The target was peptide methionine sulfoxide reductase MsrA from Alphaproteobacteria.

Target sequence: MRLTTLFATLFAAFFTTLPALAQTQTALVAGGCFWCVESDFRRVDGVTDVRVGFAGGSKANPEYKEVASGRTDHLEVTQITFDTGQISYRQVLDLFLRSIDPFDAGGQFCDRGMQYSTAIFATPDQQPIAQAAIAAAEAELGKSIVTPVRDMATFYPAEEFHQNYANSDERTLTRFGWIARKDAYKNYRDACGRDAQVRRIWGSDAPFVGG

Starting minibinder sequence: PPITPEQFKEMMEELEDYLEELEEQYENGEDEDYEDGMSEEELKEAMEMVQEILKLMEDAEENGGDEEAFEKFEEDLSDEFYFFFEDYQFFRNF

Computed backbone of the complex, before any changes:
């Protein structure tokens, strides 16, 4: 007579789930008209800020009219800030490439000139990801694309007039009179032919066409 | 692409006509319904903007009407006035 009670000690492994740290990253891209690129990326989940401006040229602190007239070597660019917990740098670039004409070496759509050329400005850590995004786009399209990966450059913000232009209720004078900037943007975007051309190139993969 | 001297002169004539239209609206003196048209203040601002653009365009023509004169014209415009000029040029043929 001796009852030996075996106490099996249940080792409950305590799985602690740590919250993912929210981190931000920036992408700097040239996709033609920077109002268009800004409007597109402000609608992307995980994008937290969008600023328009100039980069890639030699002149410091360029003004809009200097760049828009083609008197500098700057491109129109968009700085996209995003939450890496929601969207990756690669996903941002894949959306960007599908928003442009990657075969146009003379500008983008209705906007002609070097200042409307495409580019990805990448830090050393971003370079291999940007090159991979380009290679994947080329493989999908079956054709080389003209969009270069360039070394990261200083971003010069455009004047506040240009920031979030596509969503602004502020009135501006156009040939149609004083209208809201968002309505001036819509008139410009509809006339430019961007959406139709992007649809021809990328088909159903064009993420921003239709709106 | 750079504006040609011929295109520049055509733009001046079109902006002169636009200024006349604005002046007629202002001289008719009605308070505009803000939902349907320009207010008196907005008409004054538009007239002042177009007048300043035209003055600088005339100066550029008098100063040789060449690429250097047109570059100075662009530099002398405020950004908002330059944007109006660029928008007007873009939609000329639509």
């Amino acid at each position: 007579m001796r009852l030996t009670t075996l106490f099996a000690t249940l080792f409950a492994a305590f799985f602690t789930t740590l919250p993912a740290l929210a981190q931000t990253q920036t992408a700097l891209v040239a996709g033609g008209c920077f109002w268009c690129v800004e409007s597109d990326f402000r609608r992307v989940d995980g994008v937290t800020d969008v600023r328009v401006g100039f980069a890639g040229g030699s002149k410091a602190n360029p003004e809009y009219k200097e760049v828009a007239s083609g008197r500098t070597d700057h491109l129109e660019v968009t700085q996209i800030t995003f939450d890496t917990g929601q969207i990756s740098y690669r996903q941002v670039l894949d959306l960007f490439l599908r928003s442009i004409d990657p075969f146009d070496a003379g500008g983008q759509f209705c906007d002609r000139g070097m200042q409307y050329s495409t580019a990805i400005f990448a830090t050393p850590d971003q370079q291999p990801i940007a090159q991979a995004a380009i290679a994947a786009a080329e493989a999908e399209l079956g054709k080389s694309i003209v969009t270069p990966v360039r070394d990261m450059a200083t971003f010069y913000p455009a004047e506040e007039f240009h920031q979030n232009y596509a969503n602004s209720d502020e009135r501006t004078l156009t040939r149609f009179g004083w209208i809201a900037r968002k309505d001036a943007y819509k008139n410009y975007r509809d006339a430019c032919g961007r959406d139709a051309q992007v649809r021809r190139i990328w088909g159903s993969d064009a993420p921003f066409v239709g709106g | 692409p750079p504006i040609t001297p011929e295109q520049f002169k055509e733009m001046m004539e079109e902006l002169e006509d636009y200024l006349e239209e604005l002046e007629e609206q202002y001289e008719n003196g009605e308070d505009e319904d803000y939902e349907d048209g320009m207010s008196e203040e907005e008409l004054k601002e538009a007239m002042e903007m177009v007048q300043e653009i035209l003055k600088l365009m005339e100066d550029a023509e008098e100063n040789g009407g060449d690429e250097e004169a047109f570059e100075k014209f662009e530099e002398d415009l405020s950004d908002e006035f330059y944007f109006f000029f660029e928008d007007y040029q873009f939609f000329r043929n639509f």

All structures and binding effects described here were predicted by computation, not measured in a laboratory.

The first trial made the mutation F94Q at the binder's C-terminus, where F94 only grazed target A191. The design scored about level with the starting sequence, which remained the current lead. Q94 made no lasting contact with the target, and the phenylalanine had probably contributed too little to be missed.

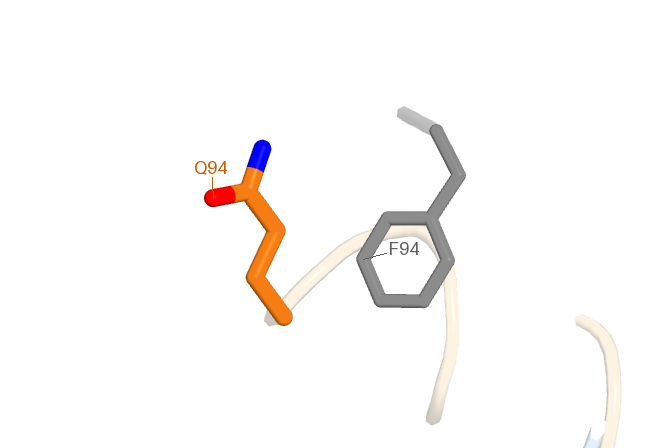
F94Q, with the old binder laid onto the new pose, the old side chain gray and the new one orange; target residues, blue in these close-ups, are too distant to be drawn here. The close-ups each come from a single predicted structure, whose polar contacts are dashed; only those that persist from model to model count as bonds in the text.

Trial 2 tested E80K in the binder's fourth helix, where E80 lay in marginal contact with target F161 and W178. The calculation disfavored it. K80 found no steady partner, the pose shifted, and the backbone hydrogen bonds linking binder E75 and L77 to target K65 disappeared. The glutamate may have helped position the binder more than its faint contacts suggested.

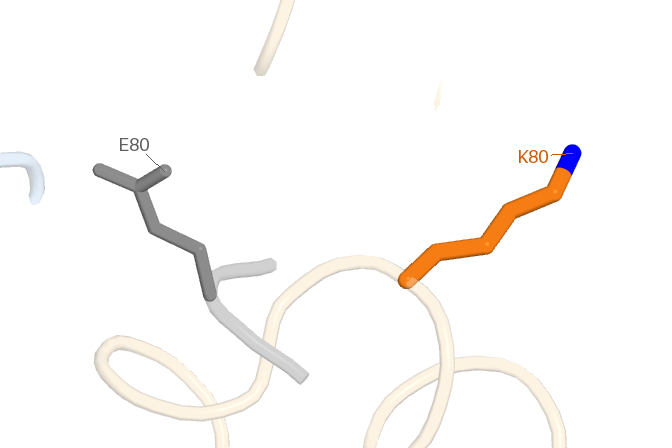
E80K, with the old binder laid onto the new pose and no target residue near enough to draw.

In trial 3, F90W replaced a fourth-helix ring that rested against target C110, Y188 and A191. This was expected to reduce affinity. W90 kept those partners and also reached target C192, so the contacts did not explain the result, although the larger ring may have fitted less comfortably.

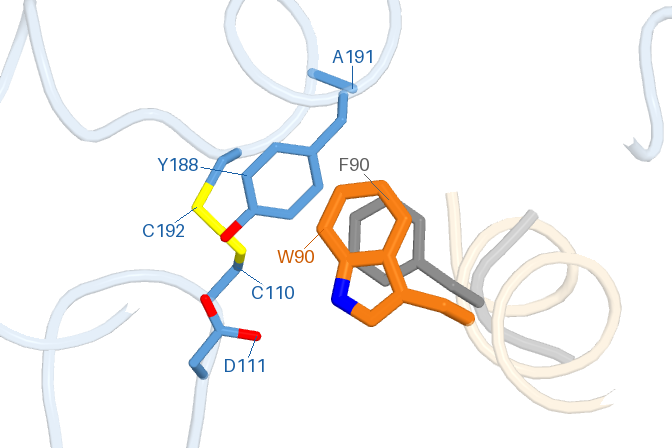
F90W beside target C110, D111, Y188, A191 and C192.

Trial 4 introduced M38L in a binder loop, where the methionine leaned on target W178. The variant scored above the starting design and became the current lead. L38 touched both W178 and R171 of the target. Binder E42 also gained packing against target R171, binder E45 met target W178, and binder E14 formed a salt bridge with target R175. A branched, less flexible side chain may have settled the loop and its neighbors against this strand.

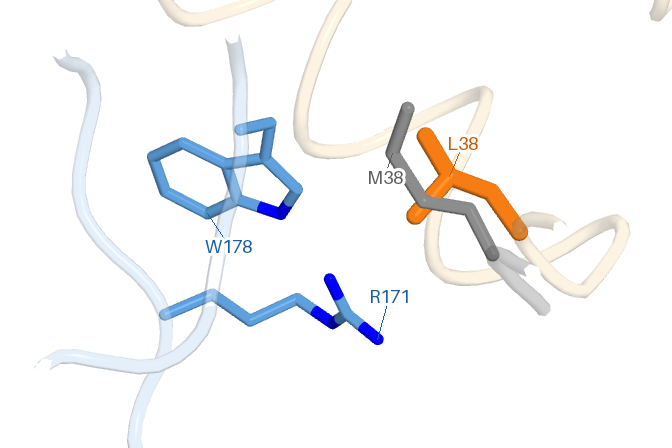
M38L near target R171 and W178, with the old binder laid onto the new pose.

Trial 5 made E42I in the binder's second helix, where the glutamate lay along target R171 and formed a salt bridge with it. By the model, this design was much less likely to bind. I42 turned to target W178 instead, while binder Y18 lost its contacts with target G177 and W178. Hydrophobic packing apparently could not replace the charge pair.

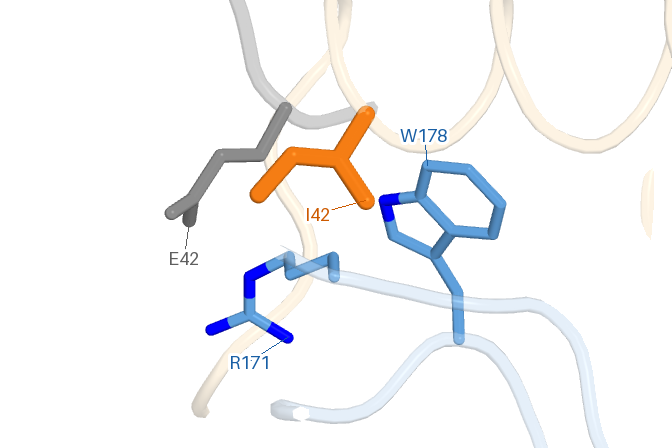
E42I with target R171 and W178.

Trial 6 tested E80N. In the current lead, binder E80 packed against target F161 and hydrogen-bonded to target T172. The mutation was expected to reduce affinity sharply. Like the lysine, N80 held no steady contact, the pose moved, and the backbone hydrogen bonds to target K65 were lost. Since a neutral replacement also fared poorly, the position probably needed glutamate's negative charge, its reach, or both.

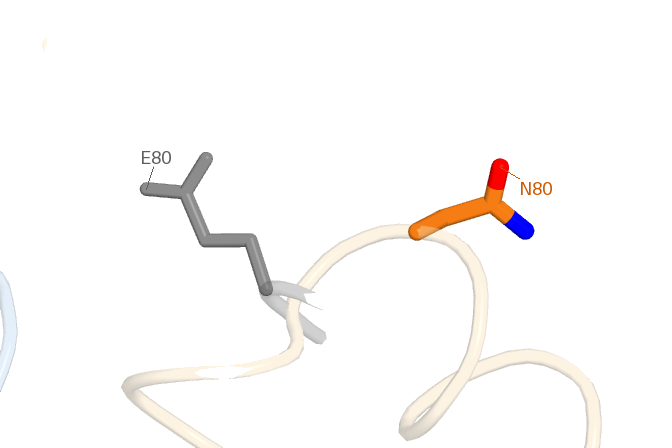
E80N, with the old binder laid onto the new pose and no target residue within drawing range.

Trial 7, F90K, changed the binder ring lying against target C110, Y188 and A191. The calculation neither favored nor disfavored it, and the current lead stayed. K90 still touched target C110, and it formed a salt bridge with target D111 and a hydrogen bond with target Y188. These polar interactions may have offset the lost aromatic packing.

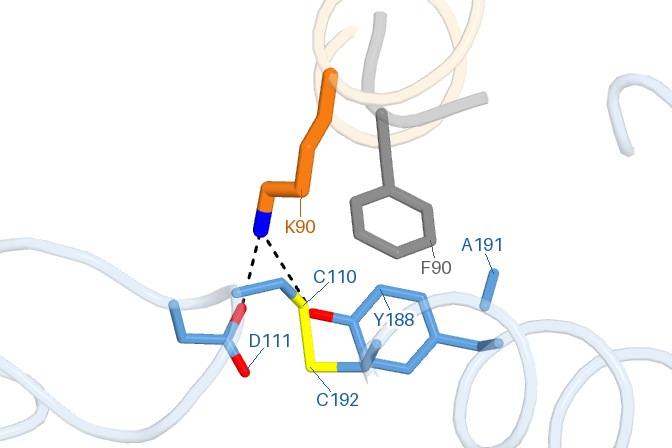
F90K among target C110, D111, Y188, A191 and C192.

In trial 8, M11I altered a residue in the binder's first helix that had no steady contact with the target. The design was expected to be a stronger binder and became the current lead, carrying M11I/M38L. I11 did not engage the target either, but binder D79 gained packing against target H162, and binder E80 formed a salt bridge with target R181. Any benefit was presumably indirect, perhaps through the packing of the binder's own helices.

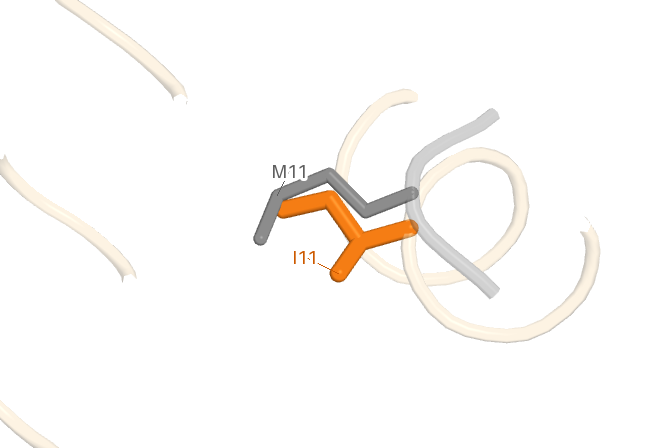
M11I, with no target residue close enough to be drawn.

Trial 9 made D79N in the fourth helix. Binder D79 touched target Y64, E159 and H162 and hydrogen-bonded to the histidine. The variant scored far below the current lead. N79 had no stable partner, the binder shifted, and its backbone hydrogen bonds to target K65 broke. Removing a negative charge beside target E159 might have seemed helpful, but the carboxylate's interaction with target H162 probably mattered more.

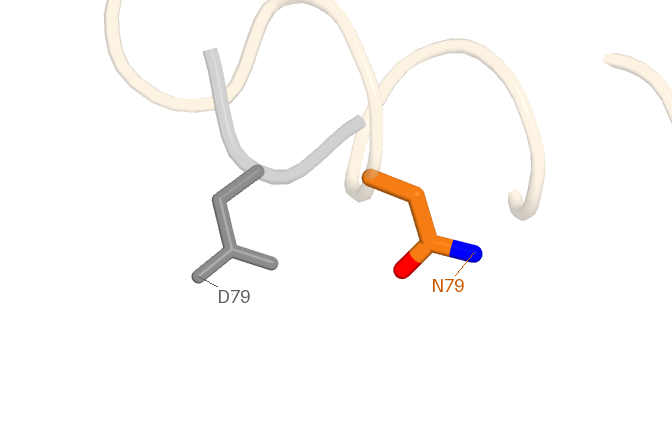
D79N, with the old binder laid onto the new pose and no target residue near enough to show.

Trial 10 tested F84W, at a fourth-helix residue that sat against target L173 and T174. The calculation strongly disfavored it. W84 kept both partners, but binder D79, F83 and E86 lost their packing against target H162, F161 and Y64, respectively. The bulkier ring may have kept the rest of the helix from seating closely.

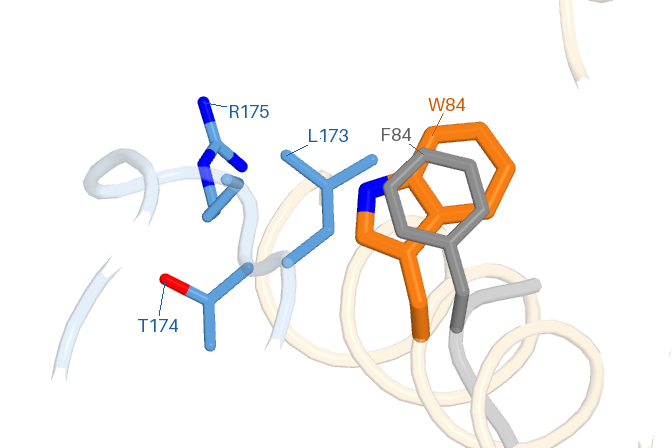
F84W against target L173, T174 and R175.

In trial 11, E45A shortened a second-helix side chain that lay against target W178. The result was expected to be a much weaker binder. A45 no longer reached the target, and binder D79 and E80 lost their links to target H162 and R181. The long glutamate side chain probably helped cover the tryptophan and steady the wider interface.

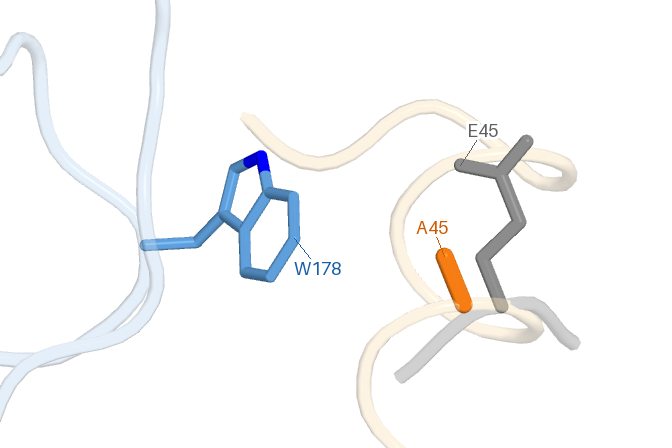
E45A near target W178, with the old binder laid onto the new pose.

Trial 12 introduced F91E near the end of the fourth helix, where the ring nestled against target F176, N187 and A191. It scored below the current lead. E91 made no steady contact, and binder F83 and E86 lost their hold on target F161 and Y64. A carboxylate was probably a poor substitute for a hydrophobic ring on this largely nonpolar patch.

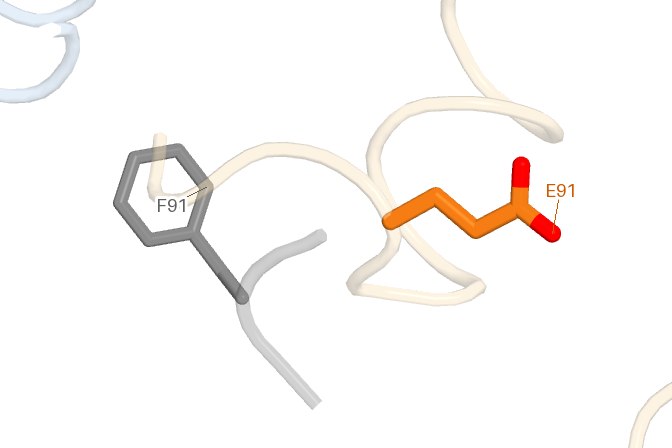
F91E, with the old binder laid onto the new pose and no target residue close enough to appear.

Trial 13, F90Y, added a hydroxyl to the binder ring that touched target C110, Y188 and A191. This was expected to reduce affinity greatly. Y90 hydrogen-bonded to target D111 and kept target C110 and Y188, but lost A191. Lysine had lost that contact at no apparent cost, so it was not a sufficient explanation. Together with the tryptophan result, this suggested that the site accommodated a flexible chain more easily than a rigid ring larger than phenylalanine's.

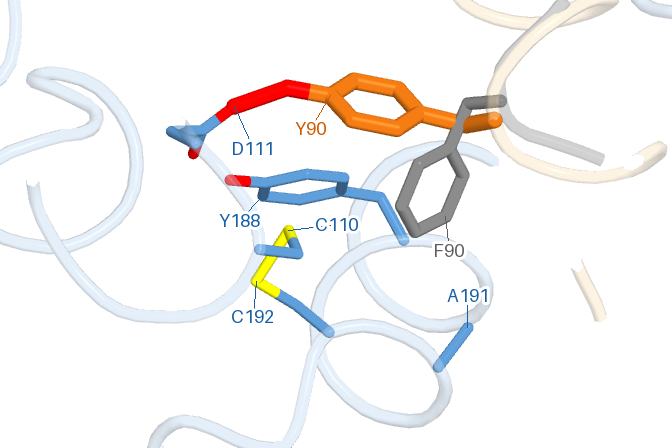
F90Y alongside target C110, D111, Y188, A191 and C192.

Trial 14 made F91H, again replacing the binder's contact with target F176, N187 and A191. The model rated it less likely to bind. H91 stayed against target F176 and made a backbone hydrogen bond to target R175, but it lost the other two partners. The smaller, more polar ring seemed to cover only part of the patch.

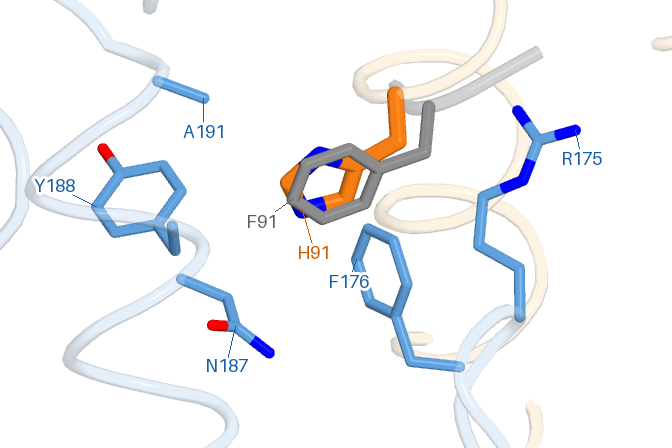
F91H with target R175, F176, N187, Y188 and A191.

In trial 15, F94L changed the binder's terminal residue, which just brushed target A191. Affinity was expected to stay about the same, and the mutation was not kept. L94 made the same glancing contact, consistent with a position that added little to the interface.

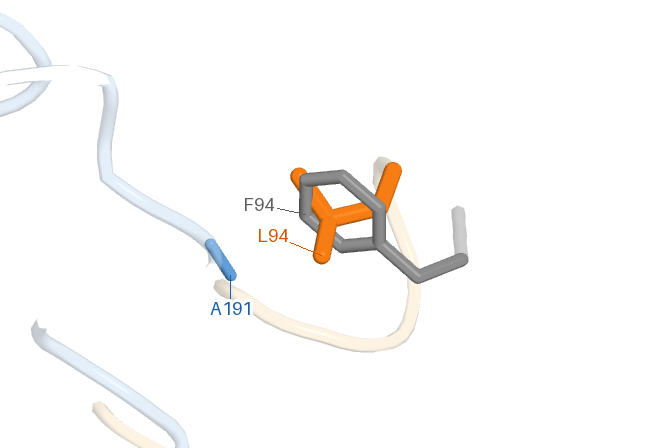
F94L next to target A191.

Trial 16 tested F91S, removing the binder ring from target F176, N187 and A191. The calculation disfavored this mutation. S91 touched only target R175, and neighboring binder F90 lost its packing against target Y188. Charged, small and polar aromatic replacements had now all fallen short, which pointed to a need for hydrophobic bulk.

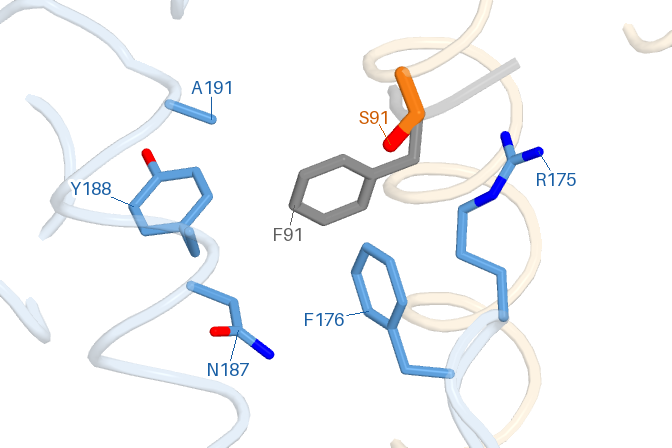
F91S near target R175, F176, N187, Y188 and A191.

Trial 17 introduced F83L in the fourth helix, where the phenylalanine packed against target W35 and F161. It was expected to enhance affinity and became the current lead. L83 kept both partners and added target Y64 and H162. Binder F91 gained a backbone hydrogen bond to target R175, although the salt bridge between binder E80 and target R181 was lost. The compact leucine probably fitted among the target's aromatic side chains better than another ring did.

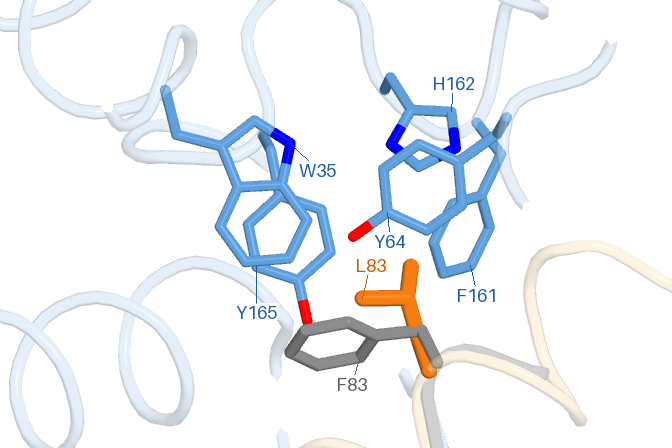
F83L among target W35, Y64, F161, H162 and Y165.

The best design overall carried M11I/M38L/F83L. It scored far above the starting design, and its interface was predicted with confidence.

Final sequence: PPITPEQFKEIMEELEDYLEELEEQYENGEDEDYEDGLSEEELKEAMEMVQEILKLMEDAEENGGDEEAFEKFEEDLSDEFYLFFEDYQFFRNF

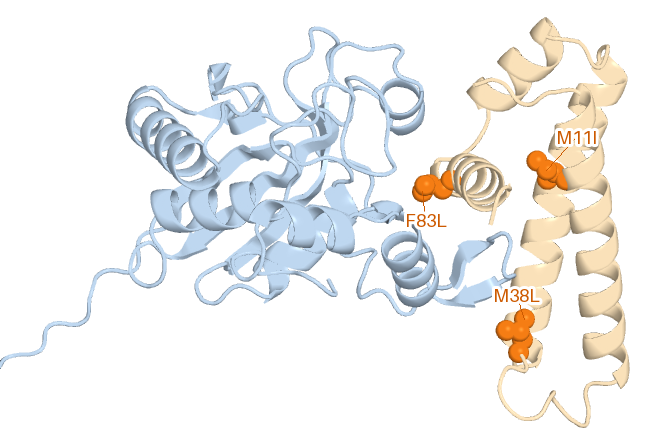
The final complex, with the target pale blue, the binder pale orange and the side chains that differ from the start shown as orange spheres.

For this target, the predictions favored a binder whose fourth helix carried well-fitted hydrophobic side chains: leucine at 83 among target W35, Y64, F161 and H162, phenylalanine at 84 against target L173 and T174, and phenylalanine at 91 against target F176, N187 and A191. Binder position 90 accepted either phenylalanine or a lysine that paired with target D111. Acidic residues were preferred at binder positions 79, facing target H162, and 80, facing target T172 and F161.

At a second patch, around target R171 and W178, the predictions favored binder L38, a salt-bridging E42 and the long side chain of E45. Isoleucine was preferred at binder position 11 without touching the target, while position 94 made little difference. The changes to avoid, by the model, were larger rings at binder positions 84 and 90, polar replacements at 91, and loss of the acidic side chains at 42, 45, 79 and 80.